The target is a DUF721 domain-containing protein from Bacteroidia, possibly just one domain of it: MRKRNTESIGEVLRQFFEENQFFKRKFAESRAVTGWSKLLGSMISSYTTNIYLRNGVLYVSLSSSVLRSELMMAKDKLIAKLNEHAGMPVVNDIVFR

The starting binder is a nanobody, numbered sequentially rather than by an antibody scheme: EVQLAESGGGLVEPGGSLRLSCAASGRPISRYIMGWGRQAPGKQRELVATITTRGLTDYVDSVKGRFTISRDNAKNTVYLQMNSLKPEDTAVYYCNAIDLARLPFGEDSWGQGTQVTVSS

Predicted starting complex, target first:
Amino acid sequence: MRKRNTESIGEVLRQFFEENQFFKRKFAESRAVTGWSKLLGSMISSYTTNIYLRNGVLYVSLSSSVLRSELMMAKDKLIAKLNEHAGMPVVNDIVFR
Amino acid sequence: EVQLAESGGGLVEPGGSLRLSCAASGRPISRYIMGWGRQAPGKQRELVATITTRGLTDYVDSVKGRFTISRDNAKNTVYLQMNSLKPEDTAVYYCNAIDLARLPFGEDSWGQGTQVTVSS
């Protein structure tokens, strides 16, 4: 009975670290999405019609098929730079639509 | 860093033609996505034409069939051939360059612009 409403110190510390990592990841994910326009500049931003991050995949909609193809060839470099900007590895892939 | 200088603008009658040049210096343009934008008085700058590092091109609908973007990497120069010009093409035309390999923050490079005026 004395332990029903009491968590161990180990459980409290684990919950704290888990909550902190959750917020760090959410902040990093927001930075990755907003980093697209900062990383690529005004030309490519003007062709970007939608962008969002879900389950480690950044979905990018582009109104130019030739730019889509060019960016697809640079995918690995873009992922590395977006994660560097975000401060942690939150982008695992980019899907161009 | 790349520096861009536009030239070739001028006054032309409707239906006429102009060829704009964008001379680049500081870096070879072979690794750059190049483009032309334009800004009419009181309006926002709009992209007009884009050419990839492999030479693939794209245009906004209002200039398709009339404008042709090209690049000469050996001369470090980008061109915009403008045919069948209309009064609504009147604007300052700017060259733009993006190097995807220089991330984390690629900054757009824009020139200072060249004026194109289409009037009778």

The site is mostly helical, covering the target's Lys38 to Tyr47 and Ser64 to His85. It combines greasy side chains such as Leu39, Met43 and Val66 with polar ones such as Ser42 and Glu70. However plausible they look, all structures and binding effects here are predictions, not measurements. Mutated residues are always the binder's, and the residues they touch are the target's.

## Trial 1: positions 101 and 105

Glutamate goes in place of Ala101, which grazes Lys77, and proline in place of Phe105, which rests on Leu39. In predicted binding, this is an improvement over the start, and it becomes the working design.

Glu101 lies against Lys77 and Pro105 against Leu40. Charge attraction or a stiffer CDR3 could be responsible.

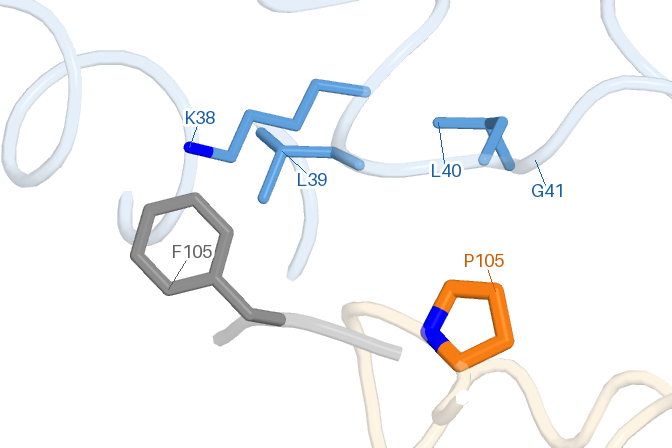
Proline in place of Phe105 near target Leu39 and Leu40, with the old binder overlaid on the new pose (old side chain gray, new orange, target blue). These views use one predicted model apiece and draw its polar contacts as dashes; some don't hold up in repeat predictions, and the text doesn't count them.

## Trial 2: position 31

Lysine goes in place of Arg31, a CDR1 residue without a steady partner. Next to the working design, the variant is predicted to bind about equally well.

Lysine finds no partner either and keeps the charge, so probably little changes. Arg31 stays.

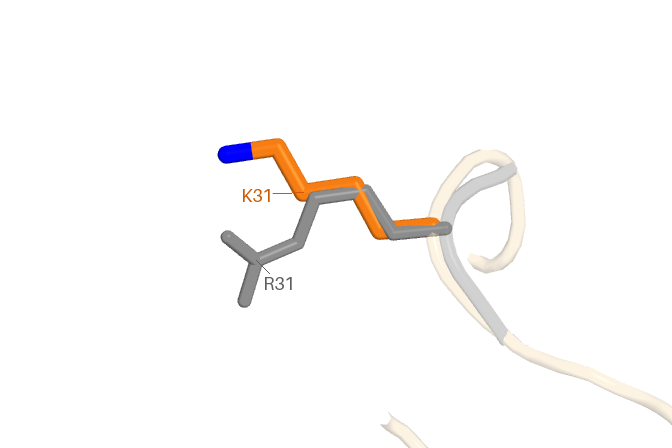
Lysine in place of Arg31, with no target residue close enough to draw.

## Trial 3: positions 34, 104 and 108

Valine goes in place of Met34, arginine in place of Pro104, and glutamate in place of Asp108. Met34 skims Met43, Pro104 touches Leu39, and Asp108 currently has no steady contact. Predicted binding gets better, and all three carry forward.

Val34 and Arg104 make only glancing contacts, while Glu108 packs against Gly41 and Ser42 and hydrogen-bonds to Ser42's side chain and backbone. The binder's Gly106 also gains a backbone hydrogen bond with Lys38. Glutamate's extra reach is an attractive explanation, though it isn't tested alone.

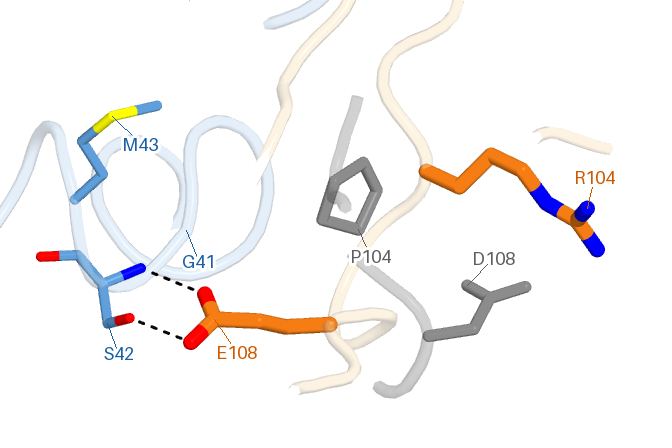
Glutamate in place of Asp108 and arginine in place of Pro104, with target Gly41, Ser42 and Met43, the old binder overlaid on the new pose.

## Trial 4: position 58

Methionine goes in place of Asp58, which hydrogen-bonds to Ser64 and touches Val66. Computationally, this is neither a gain nor a loss, so Asp58 stays.

Met58 packs against Tyr47, Ser64 and Val66, but that may only offset the hydrogen bonds lost here and between binder Thr53's backbone and Glu70.

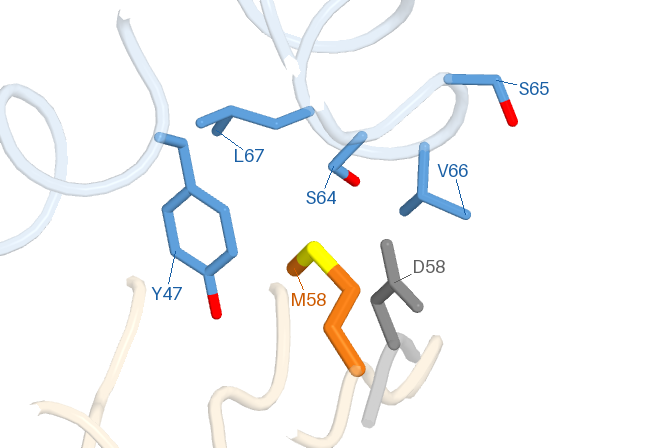
Methionine in place of Asp58, near target Tyr47, Ser64 and Val66.

## Trial 5: positions 34 and 108

Tyrosine goes in place of Val34, on the fringe of Met43, and asparagine in place of Glu108, the partner of Gly41 and Ser42. The variant is predicted to bind worse and is dropped.

Tyr34 still just skims Met43, and Asn108 keeps only a hydrogen bond to Ser42. The shorter, neutral side chain may grip less well, though tyrosine's bulk could also matter.

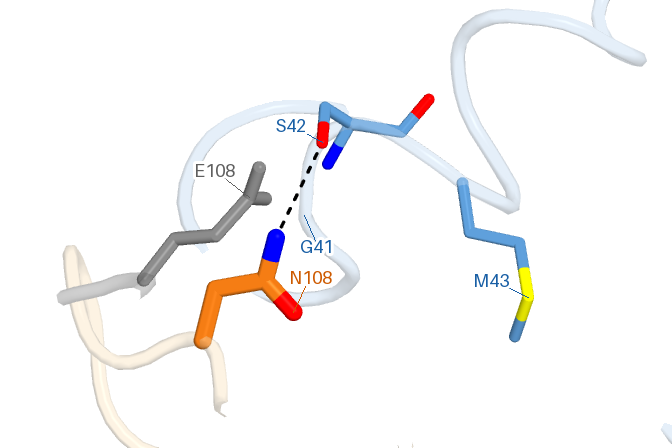
Asparagine in place of Glu108, near target Gly41, Ser42 and Met43.

## Trial 6: positions 52 and 105

Isoleucine goes in place of Thr52, which leans on Glu70, and phenylalanine in place of Pro105, now touching Leu39 and His85. Modelled binding stays about where it was, and neither is kept.

Ile52 adds Val66, and Phe105 adds Gly35, Lys38 and Lys81. The extra contact brings no evident benefit.

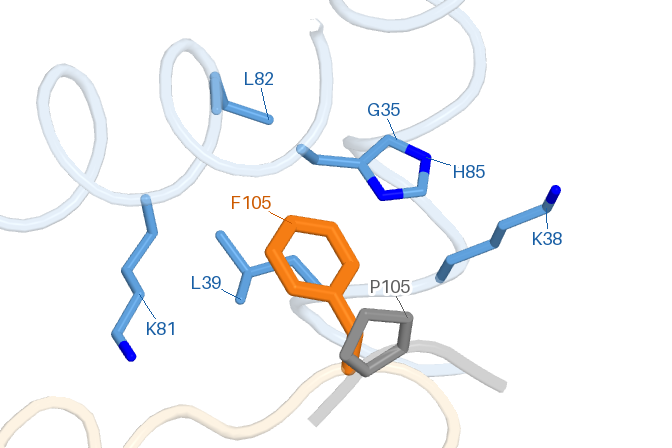
Phenylalanine in place of Pro105, near target Lys38, Leu39, Lys81 and His85.

## Trial 7: positions 56, 57 and 108

Valine goes in place of Leu56, isoleucine in place of Thr57, and valine in place of Glu108. Leu56 rests on Val66, Thr57 brushes it, and Glu108 holds Ser42. For predicted binding, this is a step backward.

Val56 keeps its contact, Ile57 has none, and Val108 touches only Gly41. Hydrogen bonds from the binder's Thr50 to Tyr47 and Thr53 to Glu70 also vanish, so polar losses at both ends may be to blame.

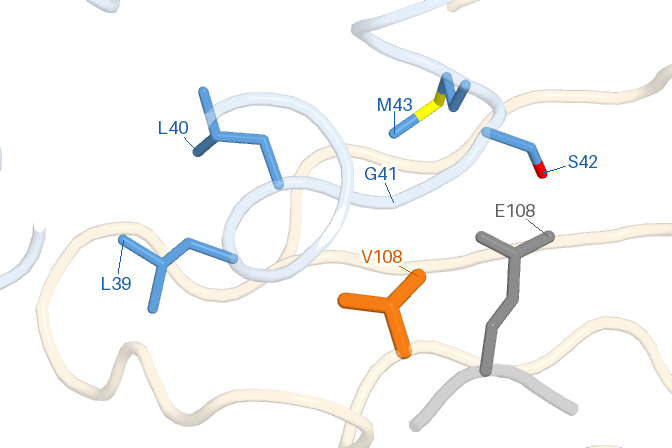
Valine in place of Glu108, near target Gly41, Ser42 and Met43.

## Trial 8: positions 33 and 104

Glutamine goes in place of both Ile33, which sits against Met43, Leu67 and Glu70, and Arg104, which grazes Lys38 and Leu39. This variant is predicted to bind far worse.

Gln104 remains peripheral, but Gln33 hardly reaches Leu67 and Glu70, and the binder's Thr50 and Thr53 lose their hydrogen bonds. I suspect the polar amide at 33 is a poor fit for this greasy spot.

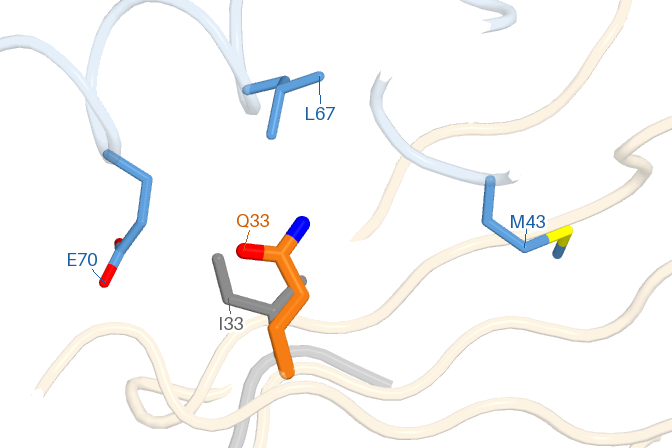
Glutamine in place of Ile33, near target Met43, Leu67 and Glu70.

## Trial 9: position 105

Tyrosine goes in place of Pro105, beside Leu39 and His85. Predicted binding holds roughly steady, so proline stays.

Tyr105 covers the same residues as phenylalanine did and hydrogen-bonds to Lys81's backbone, while binder Thr53 loses its backbone bond to Glu70. This spot seems to tolerate a ring without rewarding it.

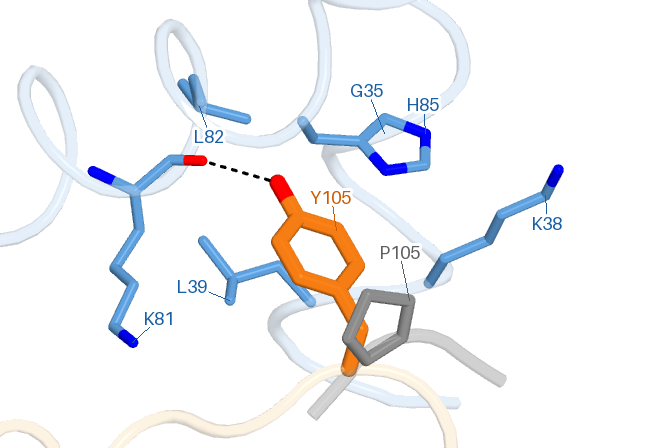
Tyrosine in place of Pro105, near target Leu39, Lys81 and His85.

## Trial 10: position 58

Valine goes in place of Asp58, the partner of Ser64 and Val66. The prediction is an improvement, and Val58 joins the working design.

It nestles against Tyr47, Ser64, Val66 and Leu67. Since methionine only breaks even, hydrophobicity alone seems insufficient. Compact, branched valine probably fills this patch with less loss of flexibility.

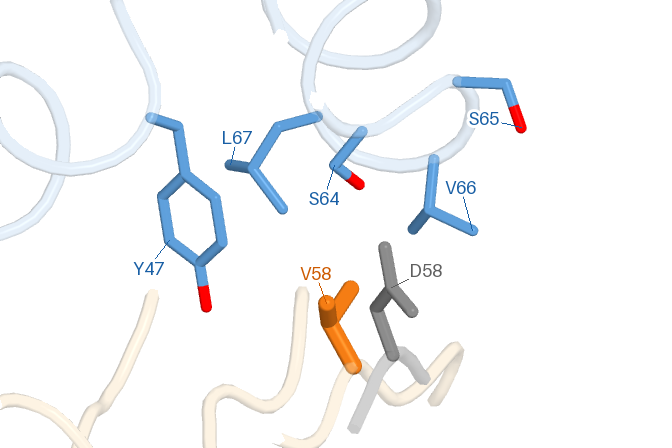
Valine in place of Asp58, near target Tyr47, Ser64, Val66 and Leu67.

## Trial 11: positions 52, 53 and 96

Tryptophan goes in place of Thr52, tyrosine in place of Thr53, and isoleucine in place of Asn96. Thr52 packs against Glu70, Thr53 hydrogen-bonds to it, and Asn96 skims Met43. The variant is expected to bind far worse.

It has no reliable modelled placement, so new contacts can't be read. Two large rings may crowd the helix carrying Glu70.

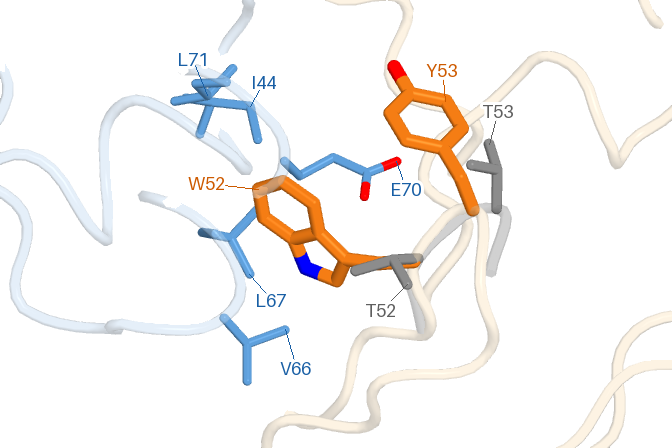
Tryptophan in place of Thr52 and tyrosine in place of Thr53, overlaid on the earlier pose near target Val66, Leu67 and Glu70.

## Trial 12: positions 98 and 103

Methionine goes in place of Ile98, which touches Leu40 and Met43, and glutamine in place of Leu103, which touches Leu39 and Leu40. Predicted binding gets worse.

Met98 loses Met43, and Gln103 loses Leu40 while making a backbone hydrogen bond to Lys81. Thinner hydrophobic packing under CDR3 is a plausible cause.

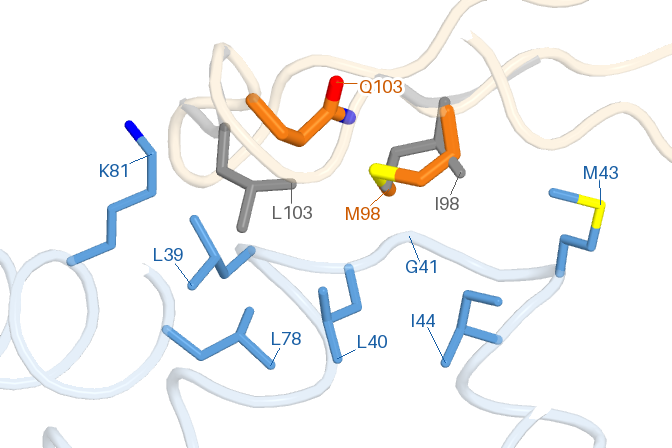
Methionine in place of Ile98 and glutamine in place of Leu103, near target Leu39, Leu40, Met43 and Lys81.

## Trial 13: positions 98 and 101

Proline goes in place of Ile98, over Leu40 and Met43, and leucine in place of Glu101, now only brushing Lys77. In the model, this is a large step backward.

Pro98 shifts to Met43 and Ile44, Leu101 meets Lys77, and binder Leu100 leaves Ala74. Proline may distort the loop, and removing a negative charge near lysine could add to the cost.

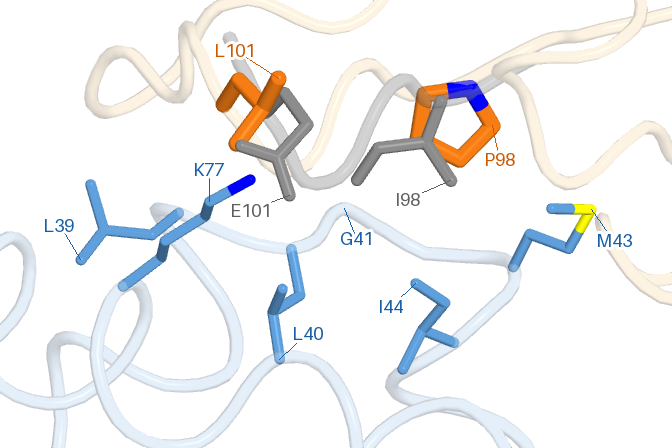
Proline in place of Ile98 and leucine in place of Glu101, near target Leu40, Met43, Ile44 and Lys77.

## Trial 14: positions 58, 104 and 105

Aspartate goes in place of Val58, proline in place of Arg104, and phenylalanine in place of Pro105, all starting residues. Val58 covers the patch around Tyr47, Arg104 grazes Lys38 and Leu39, and Pro105 touches Leu39 and His85. The variant is predicted to bind far worse.

Asp58 regains its Ser64 bond but loses Tyr47 and Leu67. Pro104 has no steady partner, and Phe105 moves to Leu40, Lys77 and Leu78. Giving up valine likely explains part of the drop, and rearranged CDR3 packing perhaps the rest.

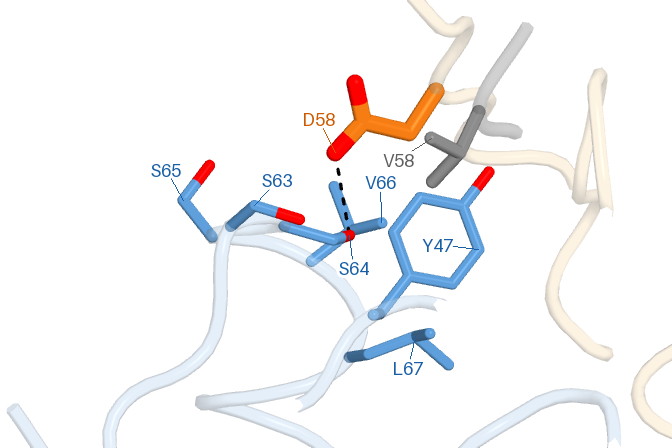
Aspartate in place of Val58, near target Tyr47, Ser64, Val66 and Leu67.

## Trial 15: positions 55 and 107

Serine goes in place of Gly55 and glycine in place of Glu107, neither of which steadily touches the target. Predicted binding gets better, and both carry forward.

The new residues have no steady partners either. Packing shifts elsewhere, with the binder's Thr50 and Asn96 taking over Met43 from its Leu47 and Ile98. The contacts don't explain the gain, though altered loop shape might.

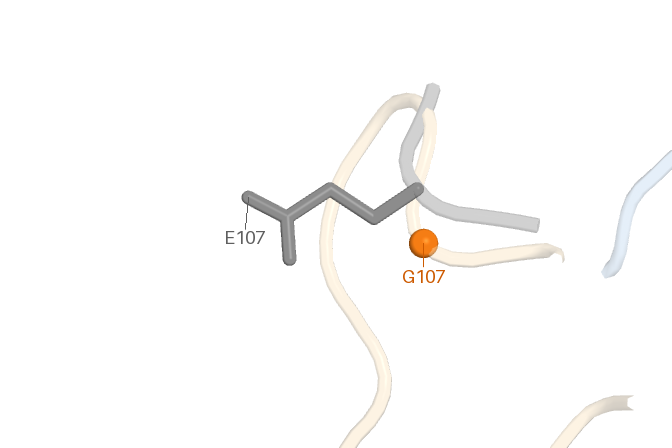
Glycine in place of Glu107, with no target residue close enough to draw.

## Trial 16: positions 50, 103 and 108

Asparagine goes in place of Thr50, isoleucine in place of Leu103, and arginine in place of Glu108. Thr50 touches Met43 and hydrogen-bonds to Tyr47, Leu103 contacts Leu40, Leu78 and Lys81, and Glu108 bonds to Ser42 and Met43's backbone. Predicted binding takes a large step backward.

The model cannot place this variant with confidence. Arginine seems a poor substitute for a hydrogen-bond acceptor, but any of the three could contribute.

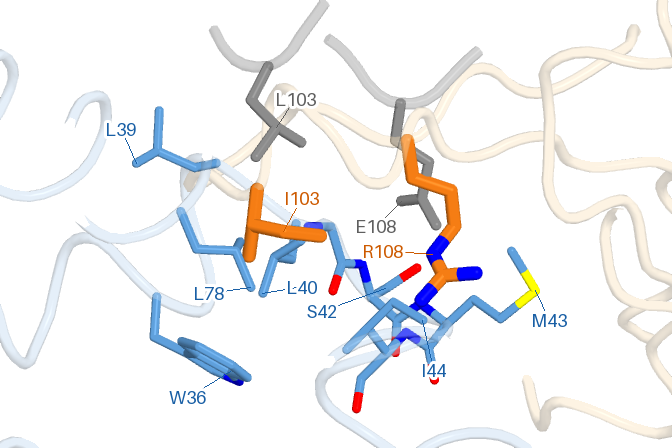
Isoleucine in place of Leu103 and arginine in place of Glu108, overlaid on the earlier pose near target Leu40, Ser42, Met43 and Leu78.

## Trial 17: positions 105 and 108

Asparagine goes in place of Pro105, which rests on Leu39, and threonine in place of Glu108, bonded to Ser42 and Met43. The variant is expected to bind worse.

Asn105 hydrogen-bonds to His85, but Thr108 scarcely reaches Gly41. Glu108 sits at the start of a target helix, where exposed backbone NH groups typically welcome a carboxylate, and threonine probably cannot fill that role here.

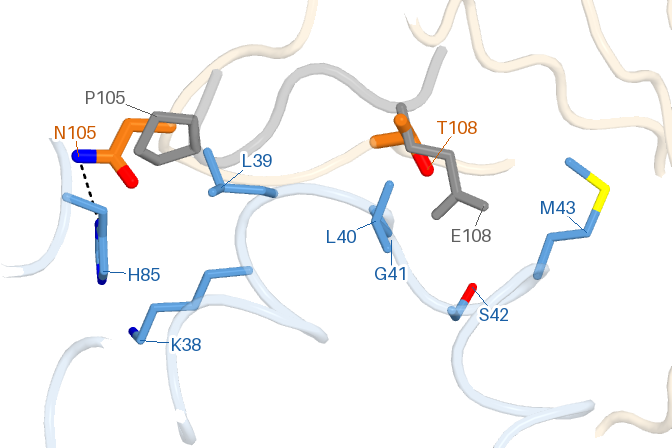
Threonine in place of Glu108 and asparagine in place of Pro105, near target Leu39, Gly41, Ser42 and His85.

## Trial 18: position 56

Glycine goes in place of Leu56, which lies on Val66. Modelled binding stays about the same, and leucine is retained.

Gly56 hardly touches Val66, suggesting that this contact contributes little.

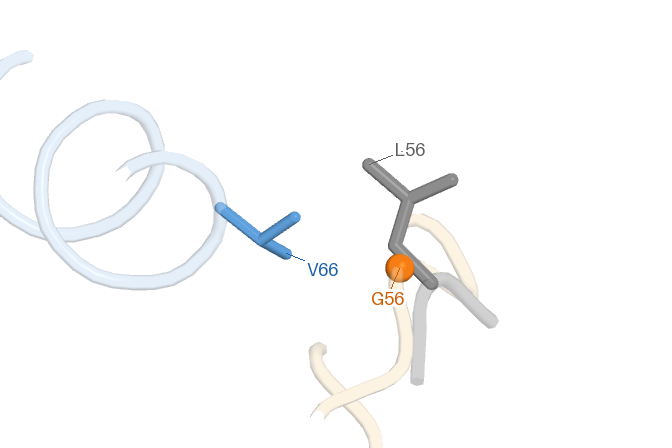
Glycine in place of Leu56, near target Val66.

## Trial 19: position 98

Phenylalanine goes in place of Ile98, which touches Leu40. In predicted binding, this is a step backward.

Phe98 reaches Leu39, Leu40 and Ile44, but the binder's Thr50 loses Met43, its Leu103 loses Leu40, and its Thr53 loses the backbone bond to Glu70. The ring seems to gain contact at the expense of the overall fit.

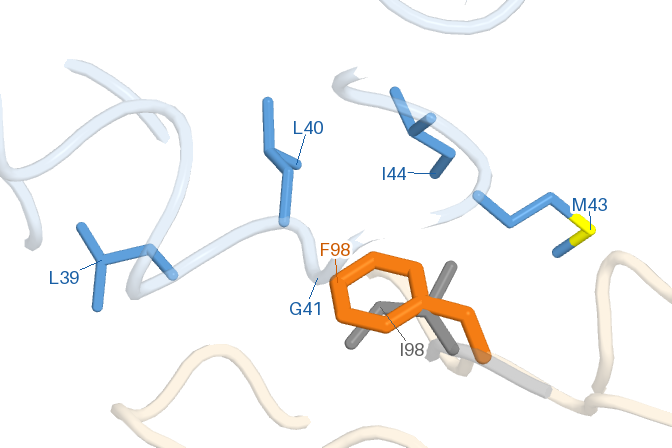
Phenylalanine in place of Ile98, near target Leu39, Leu40 and Ile44.

## The final design

The best design comes from trial 15 and is predicted to bind far better than the start, with a confidently modelled interface. It carries Val34, Ser55, Val58, Glu101, Arg104, Pro105, Gly107 and Glu108.

Its sequence is: EVQLAESGGGLVEPGGSLRLSCAASGRPISRYIVGWGRQAPGKQRELVATITTRSLTVYVDSVKGRFTISRDNAKNTVYLQMNSLKPEDTAVYYCNAIDLERLRPGGESWGQGTQVTVSS

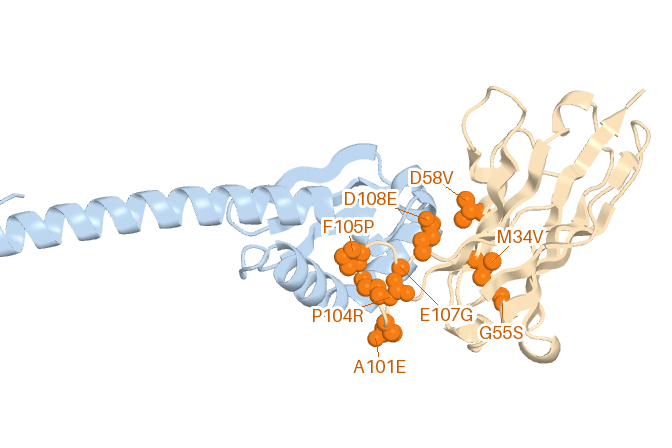
The final complex, with the target pale blue, the binder pale orange and side chains that differ from the start as orange spheres.

## What this target wants

The predictions favor modestly sized aliphatic side chains on the target's greasy patches. On the binder, that means Ile33 against Met43 and Leu67, Val58 against Tyr47 and Val66, Ile98 and Leu103 against Leu40, and Leu100 against Leu71 and Ala74. Positions 58 and 98 have the clearest evidence, from single mutations, while Leu100 is never varied.

The favored designs also keep their polar anchors. Binder Glu108 bonds to Ser42 and Met43's backbone, and every variant replacing it fares worse, though always alongside other mutations. Binder Thr50 bonds to Tyr47, while Thr53 and the untested Arg54 hold Glu70 through hydrogen bonds and a salt bridge.

Binder positions 31, 56 and 105 tolerate some change. The predictions argue against an aromatic ring at 98 and, less cleanly, against proline there, polar residues at 33 or 103, large rings at 52 and 53, and short or positive side chains at 108. Extra contacts alone do not reliably improve predicted binding.